# Side-chain swaps in a minibinder against a Burkholderiaceae glycosyl transferase

The target is a glycosyl transferase from Burkholderiaceae, possibly a single domain of it. The site lies on helices and loops near its N-terminus, where aromatic and aliphatic side chains sit among basic ones. All structures and outcomes described here are computed predictions, and none has been measured.

Target sequence: MHDASNRWFGRLKFLMPDHVFLAVSHRRKIGRFPKFGNPETFNELILDRCLHPNPRWSKLADKLAVRDYVRDRIGEKYLIPLIAAPDVFTQEIFNSLPASFVMKANHGSAFVEIVWDKSKRSFDELRAIADRWLGTDYYRQGRERHYRAIKPRILFETLLVDSSGKVPPDFKMNMFGNTADGPIIYTGVVQDRFGNERIDLYDAQWCTLDLELGEFPGSGLPPPPPPNWEEAIRVATRLAEGLGYVRVDLYVFDDKIYFGELTFTPGGGIFPFSPDRYDYEWGRLFKAMMN

Starting binder, a helical protein of 81 residues: MEEELREFAKELIDMLENSGYDDEKTRALIRMLRAFLNGDDEFLKLAREIFGDDWDEIVEEYGEAAAEVVIMLHFYRMSSN

The predicted pose of the binder on its target:
């Protein structure tokens, strides 16, 4: 019984049509099947995006191609310096890299390797990681169709380090547009990345939300807003213009802002809200942008 | 467990019927799920149409009746936390 179940899990998953795969995944994580015919919740609307992507999103979600969009909208100063984006990651490329850097793949989430000290890493080690990423079909992992058109590439960026010697915090800004009462922005700030990871959620005025997103509890002691929070809002707003709902990820630290990514299908449409009513509230906000 | 699988199959059928998808594979899947609920031997034919060689391998390993349960358990596990 156990052996049969495990052996066939991946093979049967591969054969599912996208809408079936997404529906069963949504039931598993959210506890109910989605309503594809009449989506209401944020998760259901994200699933609809997975199934019916705007062709434009492929370039905007491509971590390398998006750099042109960012440069055009907000300028070069907000781009992390690009060290290299070779067609092939060779020993010669590795030899030319600085003492520290970040290796990424452009075609999906979590393809990130931080190299603090190149002398403690080997080319063969990093090449093996890169080859594994390049061989990963990110579309097939979560059926986010707009990733299918992205040609996998490896890129190397400057390692960002804040004044305390750490990787700067990532601000995941959910952009729900502008209203007569101002912008609606809900920002998740990731805390304690290597322990009990926590996400504190804030509105545009830096007021905390009583919301646990993705089963990541709040820290209980949320930090004050960064000094450049108004600039971060302006930057994210400019990046989000004309895109409907989008999540804009920025690194915000030490009076600096750097672009991270644009995400059109956060959590693949299976990111639990606690309490559940926020899934409906964010859905309403999402739908308001569609008109 | 059998009771849970049957309730799951009913839920999945309802979702698929209201999904707006009526392609050949979706229709075959709905029919397979109904065959499961009715104890109908058509399940075996439809599972082979949907899963191809993977179905044949499961049947060779476990026999046809157990293979039916194996498929339904996988759908259930993919759908449950």
């Amino acid at each position: 019984m156990h052996d049969a179940s495990n052996r066939w899990f991946g093979r049967l998953k591969f054969l599912m049509p996208d809408h079936v795969f997404l529906a069963v995944s949504h039931r598993r994580k959210i506890g109910r099947f989605p309503k594809f015919g009449n989506p209401e919740t944020f998760n259901e609307l994200i699933l609809d995006r997975c199934l019916h992507p705007n062709p434009r999103w492929s370039k905007l979600a491509d971590k390398l191609a998006v750099r042109d969009y960012v440069r055009d909208r907000i300028g070069e100063k907000y781009l992390i310096p690009l060290i290299a984006a070779p067609d092939v990651f060779t020993q010669e490329i590795f030899n030319s890299l600085p003492a520290s850097f970040v290796m990424k793949a452009n075609h999906g989430s979590a393809f990130v390797e931080i190299v603090w000290d190149k002398s403690k890493r080997s080319f063969d080690e990093l090449r093996a990681i890169a080859d594994r990423w390049l061989g990963t079909d990110y579309y097939r992992q979560g059926r986010e169709r707009h990733y299918r058109a992205i040609k996998p590439r490896i890129l190397f960026e400057t390692l960002l380090v804040d004044s305390s010697g750490k990787v700067p915090p990532d601000f995941k800004m959910n952009m729900f547009g502008n209203t007569a009462d101002g912008p609606i922005i809900y920002t998740g700030v990731v805390q304690d990345r290597f322990g009990n990871e926590r996400i504190d959620l804030y509105d545009a005025q830096w007021c905390t939300l009583d919301l646990e997103l993705g089963e990541f509890p709040g820290s209980g002691l949320p930090p004050p807003p960064p000094p450049n929070w108004e600039e971060a809002i302006r930057v994210a707003t400019r990046l989000a213009e004309g895109l409907g709902y989008v999540r804009v990820d920025l690194y915000v630290f030490d009076d600096k802002i750097y672009f991270g990514e644009l995400t059109f299908t956060p959590g693949g449409g299976i990111f639990p809200f606690s309490p559940d009513r926020y899934d409906y509230e964010w859905g309403r906000l999402f739908k308001a942008m569609m008109n | 467990m059998e009771e849970e699988l049957r309730e799951f199959a009913k839920e999945l059928i309802d979702m698929l019927e209201n999904s707006g998808y009526d392609d050949e594979k979706t229709r075959a899947l709905i029919r397979m799920l109904r065959a499961f609920l009715n104890g109908d031997d058509e399940f075996l034919k439809l599972a082979r149409e949907i899963f191809g060689d993977d179905w044949d391998e499961i049947v060779e390993e476990y026999g046809e009746a157990a293979a039916e349960v194996v498929i339904m358990l996988h759908f259930y596990r993919m759908s449950s936390n």

Every swap is made in the binder, and each variant is built on and compared with the running best, initially the starting design.

1. M78→S shortens a helix 5 methionine that touches target F9, L12, K13 and M16. The variant is predicted to bind more weakly. Serine reaches only target V24, and the backbone hydrogen bond to target R28 is lost. The small polar group probably leaves a largely nonpolar patch uncovered.

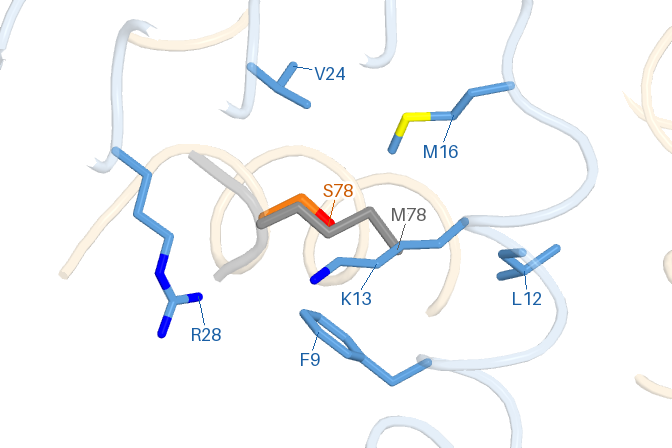
M78→S, with the old side chain in gray, the new one in orange, and target F9, L12, K13, M16, V24 and R28 in blue. These views use one predicted model apiece and draw its polar contacts as dashes; a bond that most other predictions lack is treated as absent in the text.

2. M78→Y replaces the same methionine, which rests against target L12 and M16 among others, with an aromatic residue. This variant ranks lower. Tyrosine keeps target F9 and K13, adds F21 and V24, and hydrogen-bonds to S25, but leaves L12 and M16. Binder I71 also loses target L12, suggesting that flexible methionine fits this surface better.

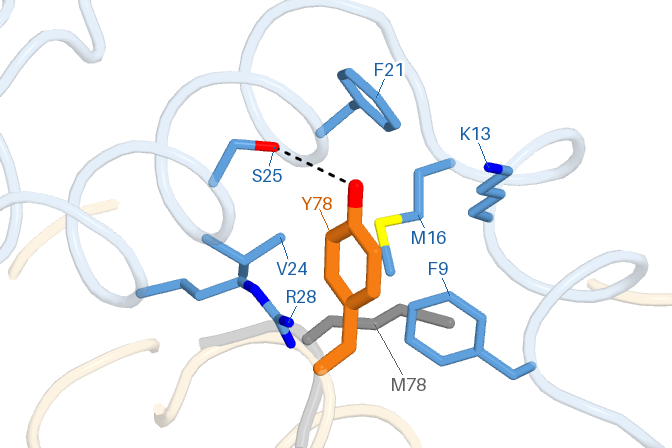
M78→Y with target F9, K13, M16, F21, V24, S25 and R28.

3. L12→F + E57→Q changes a helix 1 leucine touching target F33 and a helix 4 glutamate that lies against target W8 and pairs with R11. The variant is predicted to bind more tightly and becomes the running best. Binder F12 spans target V20, V24 and F33, while Q57 keeps target W8 without the salt bridge. Broader nonpolar packing may outweigh the lost charge pair, though this variant alone cannot separate the swaps.

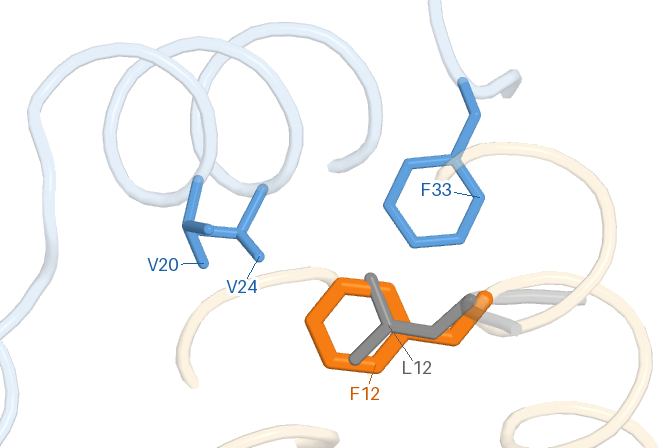
L12→F with target V20, V24 and F33.

4. E11→D + D23→E shortens a helix 1 glutamate that pairs with target R27 and touches F33, and lengthens a loop aspartate that grazes target H19. Together they are predicted to be deleterious. Binder D11 keeps only target F33, and binder E23 stays peripheral. Aspartate may be too short for the salt bridge, but neither swap is tested alone.

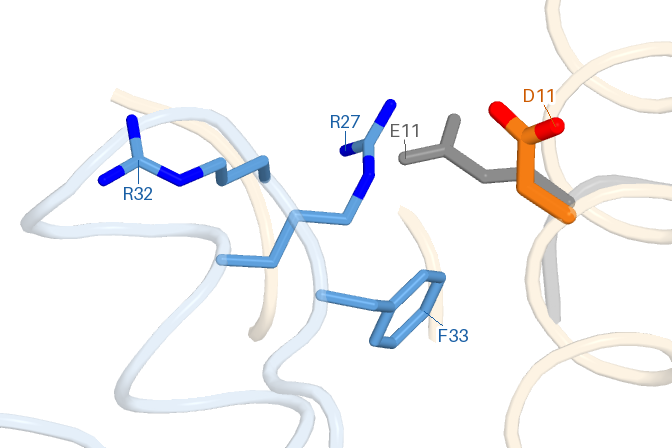
E11→D with target R27, R32 and F33.

5. Y21→P replaces a loop tyrosine that, in the running best, contacts target H19 and L51. The variant is predicted to bind far worse. Proline retains target H19 but not L51. Losing the ring and constraining the loop backbone could both contribute.

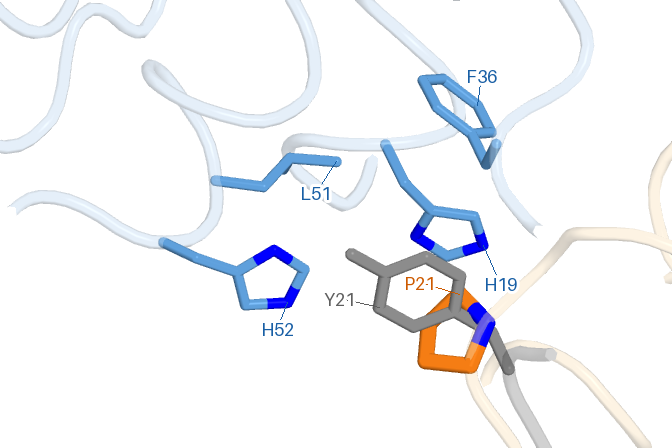
Y21→P with target H19, F36, L51 and H52.

6. E61→F removes a helix 4 glutamate that forms a salt bridge with target R7 and a hydrogen bond with W8. The swap is predicted to be neutral and is not kept. Phenylalanine finds no stable partner and the binder shifts, pairing its E64 and E68 with target R27 and R28, respectively. These new salt bridges may offset the losses.

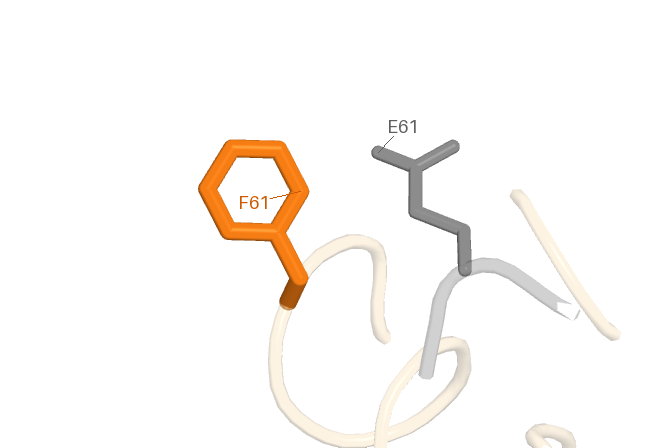
E61→F, with the old binder laid onto the new pose and no target residue near enough to draw.

7. N18→T alters a helix 1 asparagine that only brushes target G37. The variant ranks about the same, and the running best stands. Threonine is equally marginal, so this position probably contributes little to the interface.

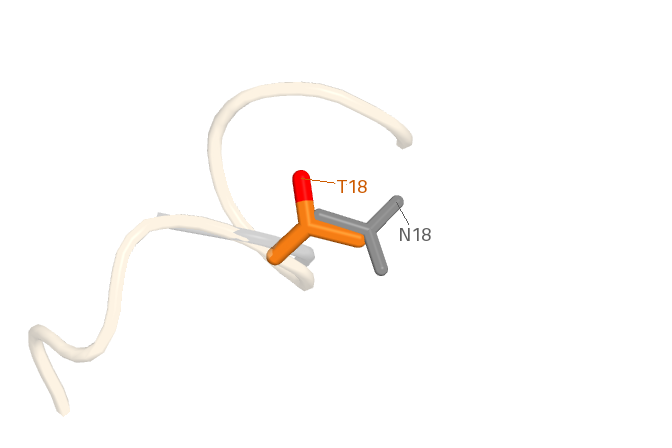
N18→T, with no target residue near enough to draw.

8. E61→W + R77→I replaces the glutamate bonded to target R7 and W8, along with a helix 5 arginine that skims target S5, N6, F9 and R28. The result is predicted to bind worse. Tryptophan meets target M1 and H2, while isoleucine makes no lasting contact. The binder moves and loses packing against target V20 and L12. Those losses also occur in variant 6, so they do not by themselves explain the decline.

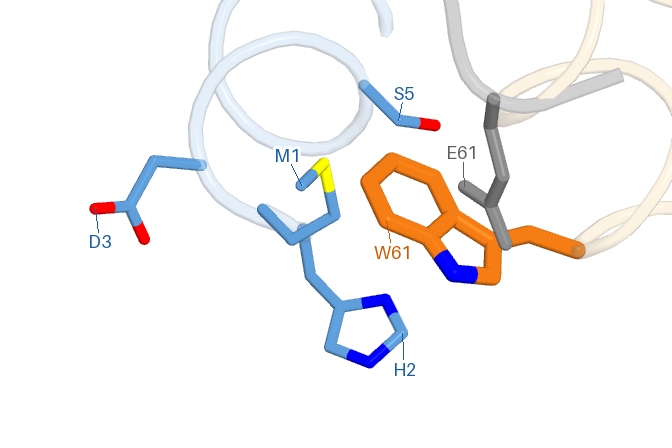
E61→W with target M1, H2, D3 and S5, the old binder laid onto the new pose.

9. F12→Y adds a hydroxyl to the ring lying across target V20, V24 and F33. Binding is predicted to be weaker. Tyrosine holds only target F33, and binder E61 loses its bonds to target R7 and W8. The hydroxyl is likely a poor match for the valines, whose side chains offer no hydrogen-bond partner.

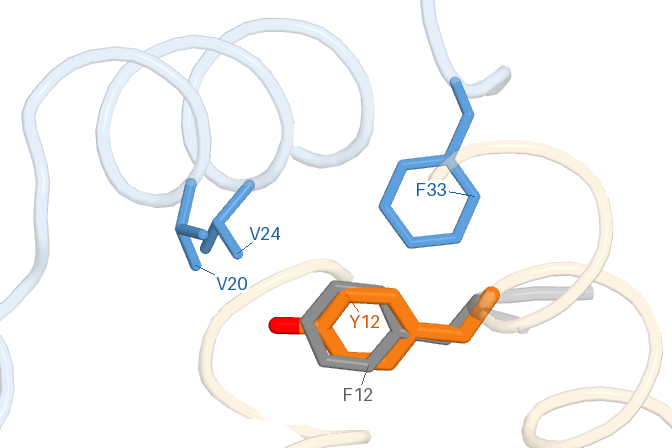
F12→Y with target V20, V24 and F33.

10. M15→L + L16→M exchanges neighbors on helix 1: the methionine sits against target A23, F33 and F36, and the leucine just reaches target V20. The variant ranks far lower. Binder L15 keeps the same partners and adds target P34, while binder M16 remains marginal. The contacts do not explain the drop, and neither swap can be singled out.

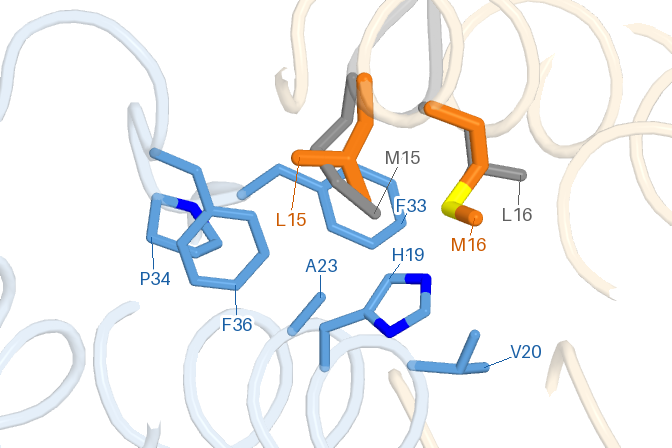
M15→L + L16→M with target H19, V20, A23, F33, P34 and F36.

11. S79→E replaces a helix 5 serine that nestles against target V24 and R27 and hydrogen-bonds through its backbone to R27 and R28. The swap is predicted to be strongly deleterious. The binder shifts, and these contacts give way to a backbone hydrogen bond with target K13. Despite the nearby arginines, there seems to be too little room for glutamate.

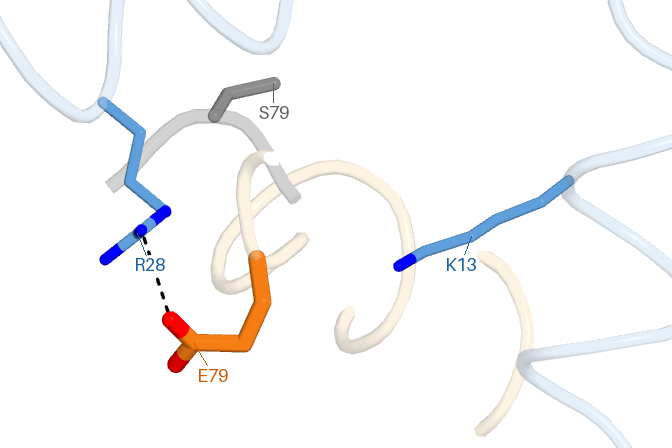
S79→E with target K13 and R28, the old binder laid onto the new pose.

12. E11→K reverses the charge of the glutamate that pairs with target R27 and touches F33. The variant is predicted to bind more weakly. Lysine keeps only target F33. As in variant 4, the salt bridge disappears, which supports a preference for an acid long enough to reach the arginine.

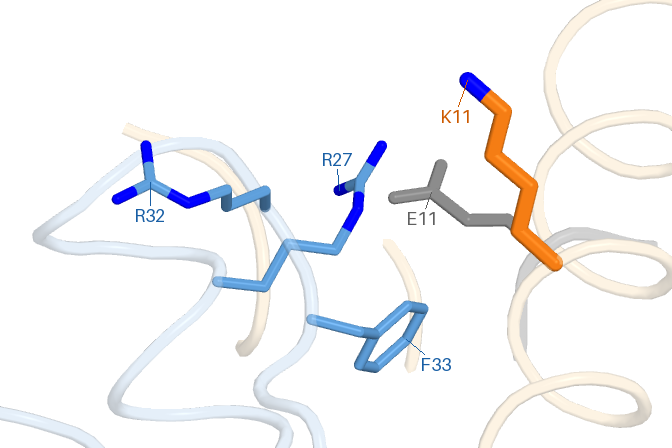
E11→K with target R27, R32 and F33.

13. H74→F replaces a helix 5 histidine that hydrogen-bonds to the backbone of target S5 and contacts S5, W8, F9 and L12. The swap is predicted to be beneficial and is carried forward. Phenylalanine gives up the hydrogen bond and settles against target F9, L12, K13 and M16. A nonpolar ring probably suits this mostly hydrophobic helix face better.

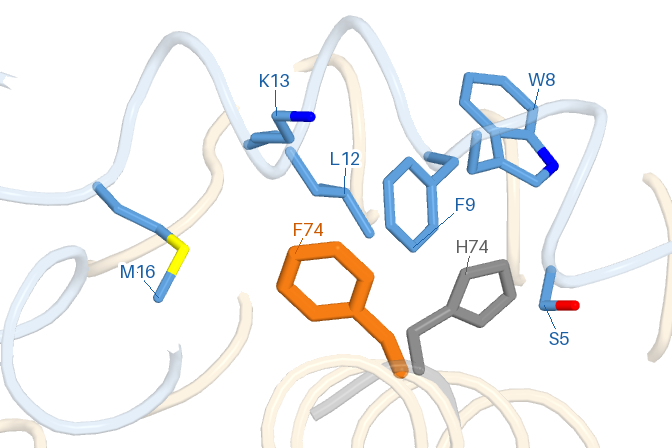
H74→F with target S5, W8, F9, L12, K13 and M16.

14. Q57→E returns the glutamine lying against target W8 to the original glutamate. The variant is predicted to bind more tightly and becomes the running best. Glutamate keeps target W8 and regains the salt bridge with R11, the likely source of the gain. This suggests that L12→F drove the improvement in variant 3.

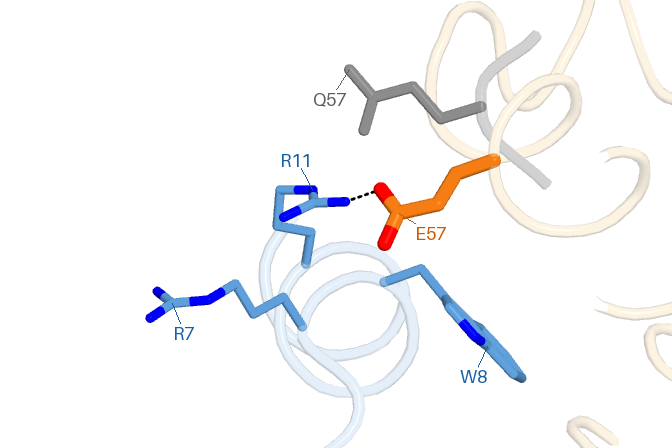
Q57→E with target R7, W8 and R11.

15. S79→L puts a larger, nonpolar residue in place of the serine engaging target V24, R27 and R28. Predicted binding is far worse. Leucine has no steady partner, and the backbone hydrogen bonds are gone. Since glutamate fares similarly, size is a likelier cause than charge.

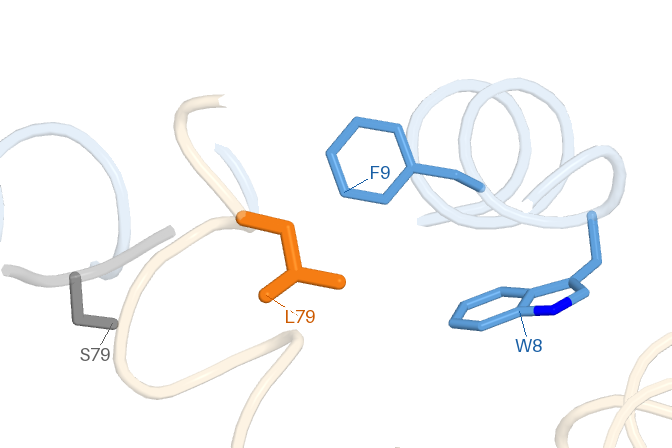
S79→L with target W8 and F9, the old binder laid onto the new pose.

16. S80→T adds a methyl group to a loop serine that hydrogen-bonds to target R27. The swap is predicted to be neutral and is not carried forward. Threonine makes the same bond, which probably explains the tolerance. A new hydrogen bond from binder Y62 to target N6 brings no evident gain.

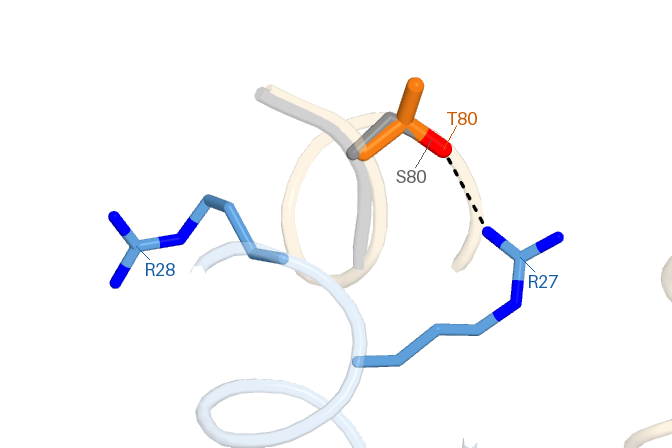
S80→T with target R27 and R28.

17. F51→G removes a helix 3 ring that rests on target L12. The variant ranks far lower. Glycine makes no stable contact, the pose changes, and binder D54 loses target L12 and its salt bridge with R11. The ring may help seat this part of the binder, and glycine may also destabilize the helix.

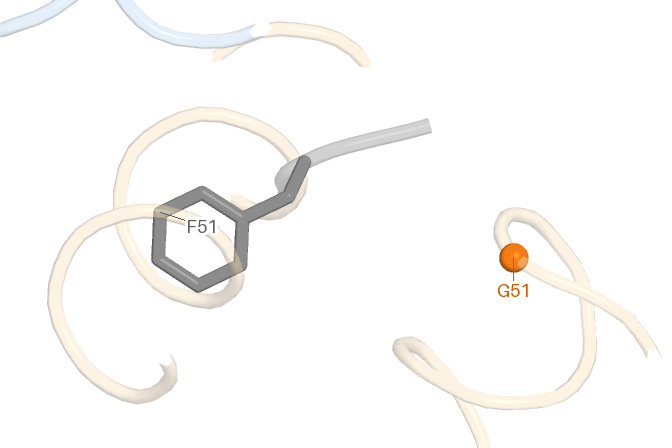
F51→G, with the old binder laid onto the new pose and no target residue near enough to draw.

The overall best is variant 14, which differs from the start by L12→F + H74→F. It is predicted to bind far better than the starting design, and its interface is modelled with confidence.

Final sequence: MEEELREFAKEFIDMLENSGYDDEKTRALIRMLRAFLNGDDEFLKLAREIFGDDWDEIVEEYGEAAAEVVIMLFFYRMSSN

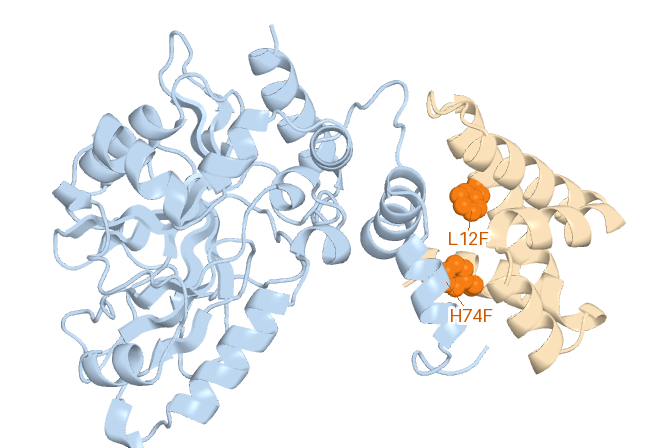
The final complex, with the target in pale blue, the binder in pale orange, and side chains that differ from the start as orange spheres.

The predictions favor a binder that covers two hydrophobic patches: phenylalanine at binder position 12 against target V20, V24 and F33, and phenylalanine at 74 against target F9, L12 and M16. They also favor keeping binder F51, Y21 and M78, although M78 is varied only in the starting design. Beside these patches, glutamates at binder positions 11 and 57 pair with target R27 and R11, respectively. At position 79, a small serine appears to let the binder backbone reach target R27 and R28.

The predictions disfavor a larger residue at binder position 79, a ring hydroxyl at 12, a positive charge at 11, proline at 21, glycine at 51, and the joint exchange of M15 and L16. Threonine at 18 or 80 and phenylalanine at 61 are tolerated, with no predicted gain.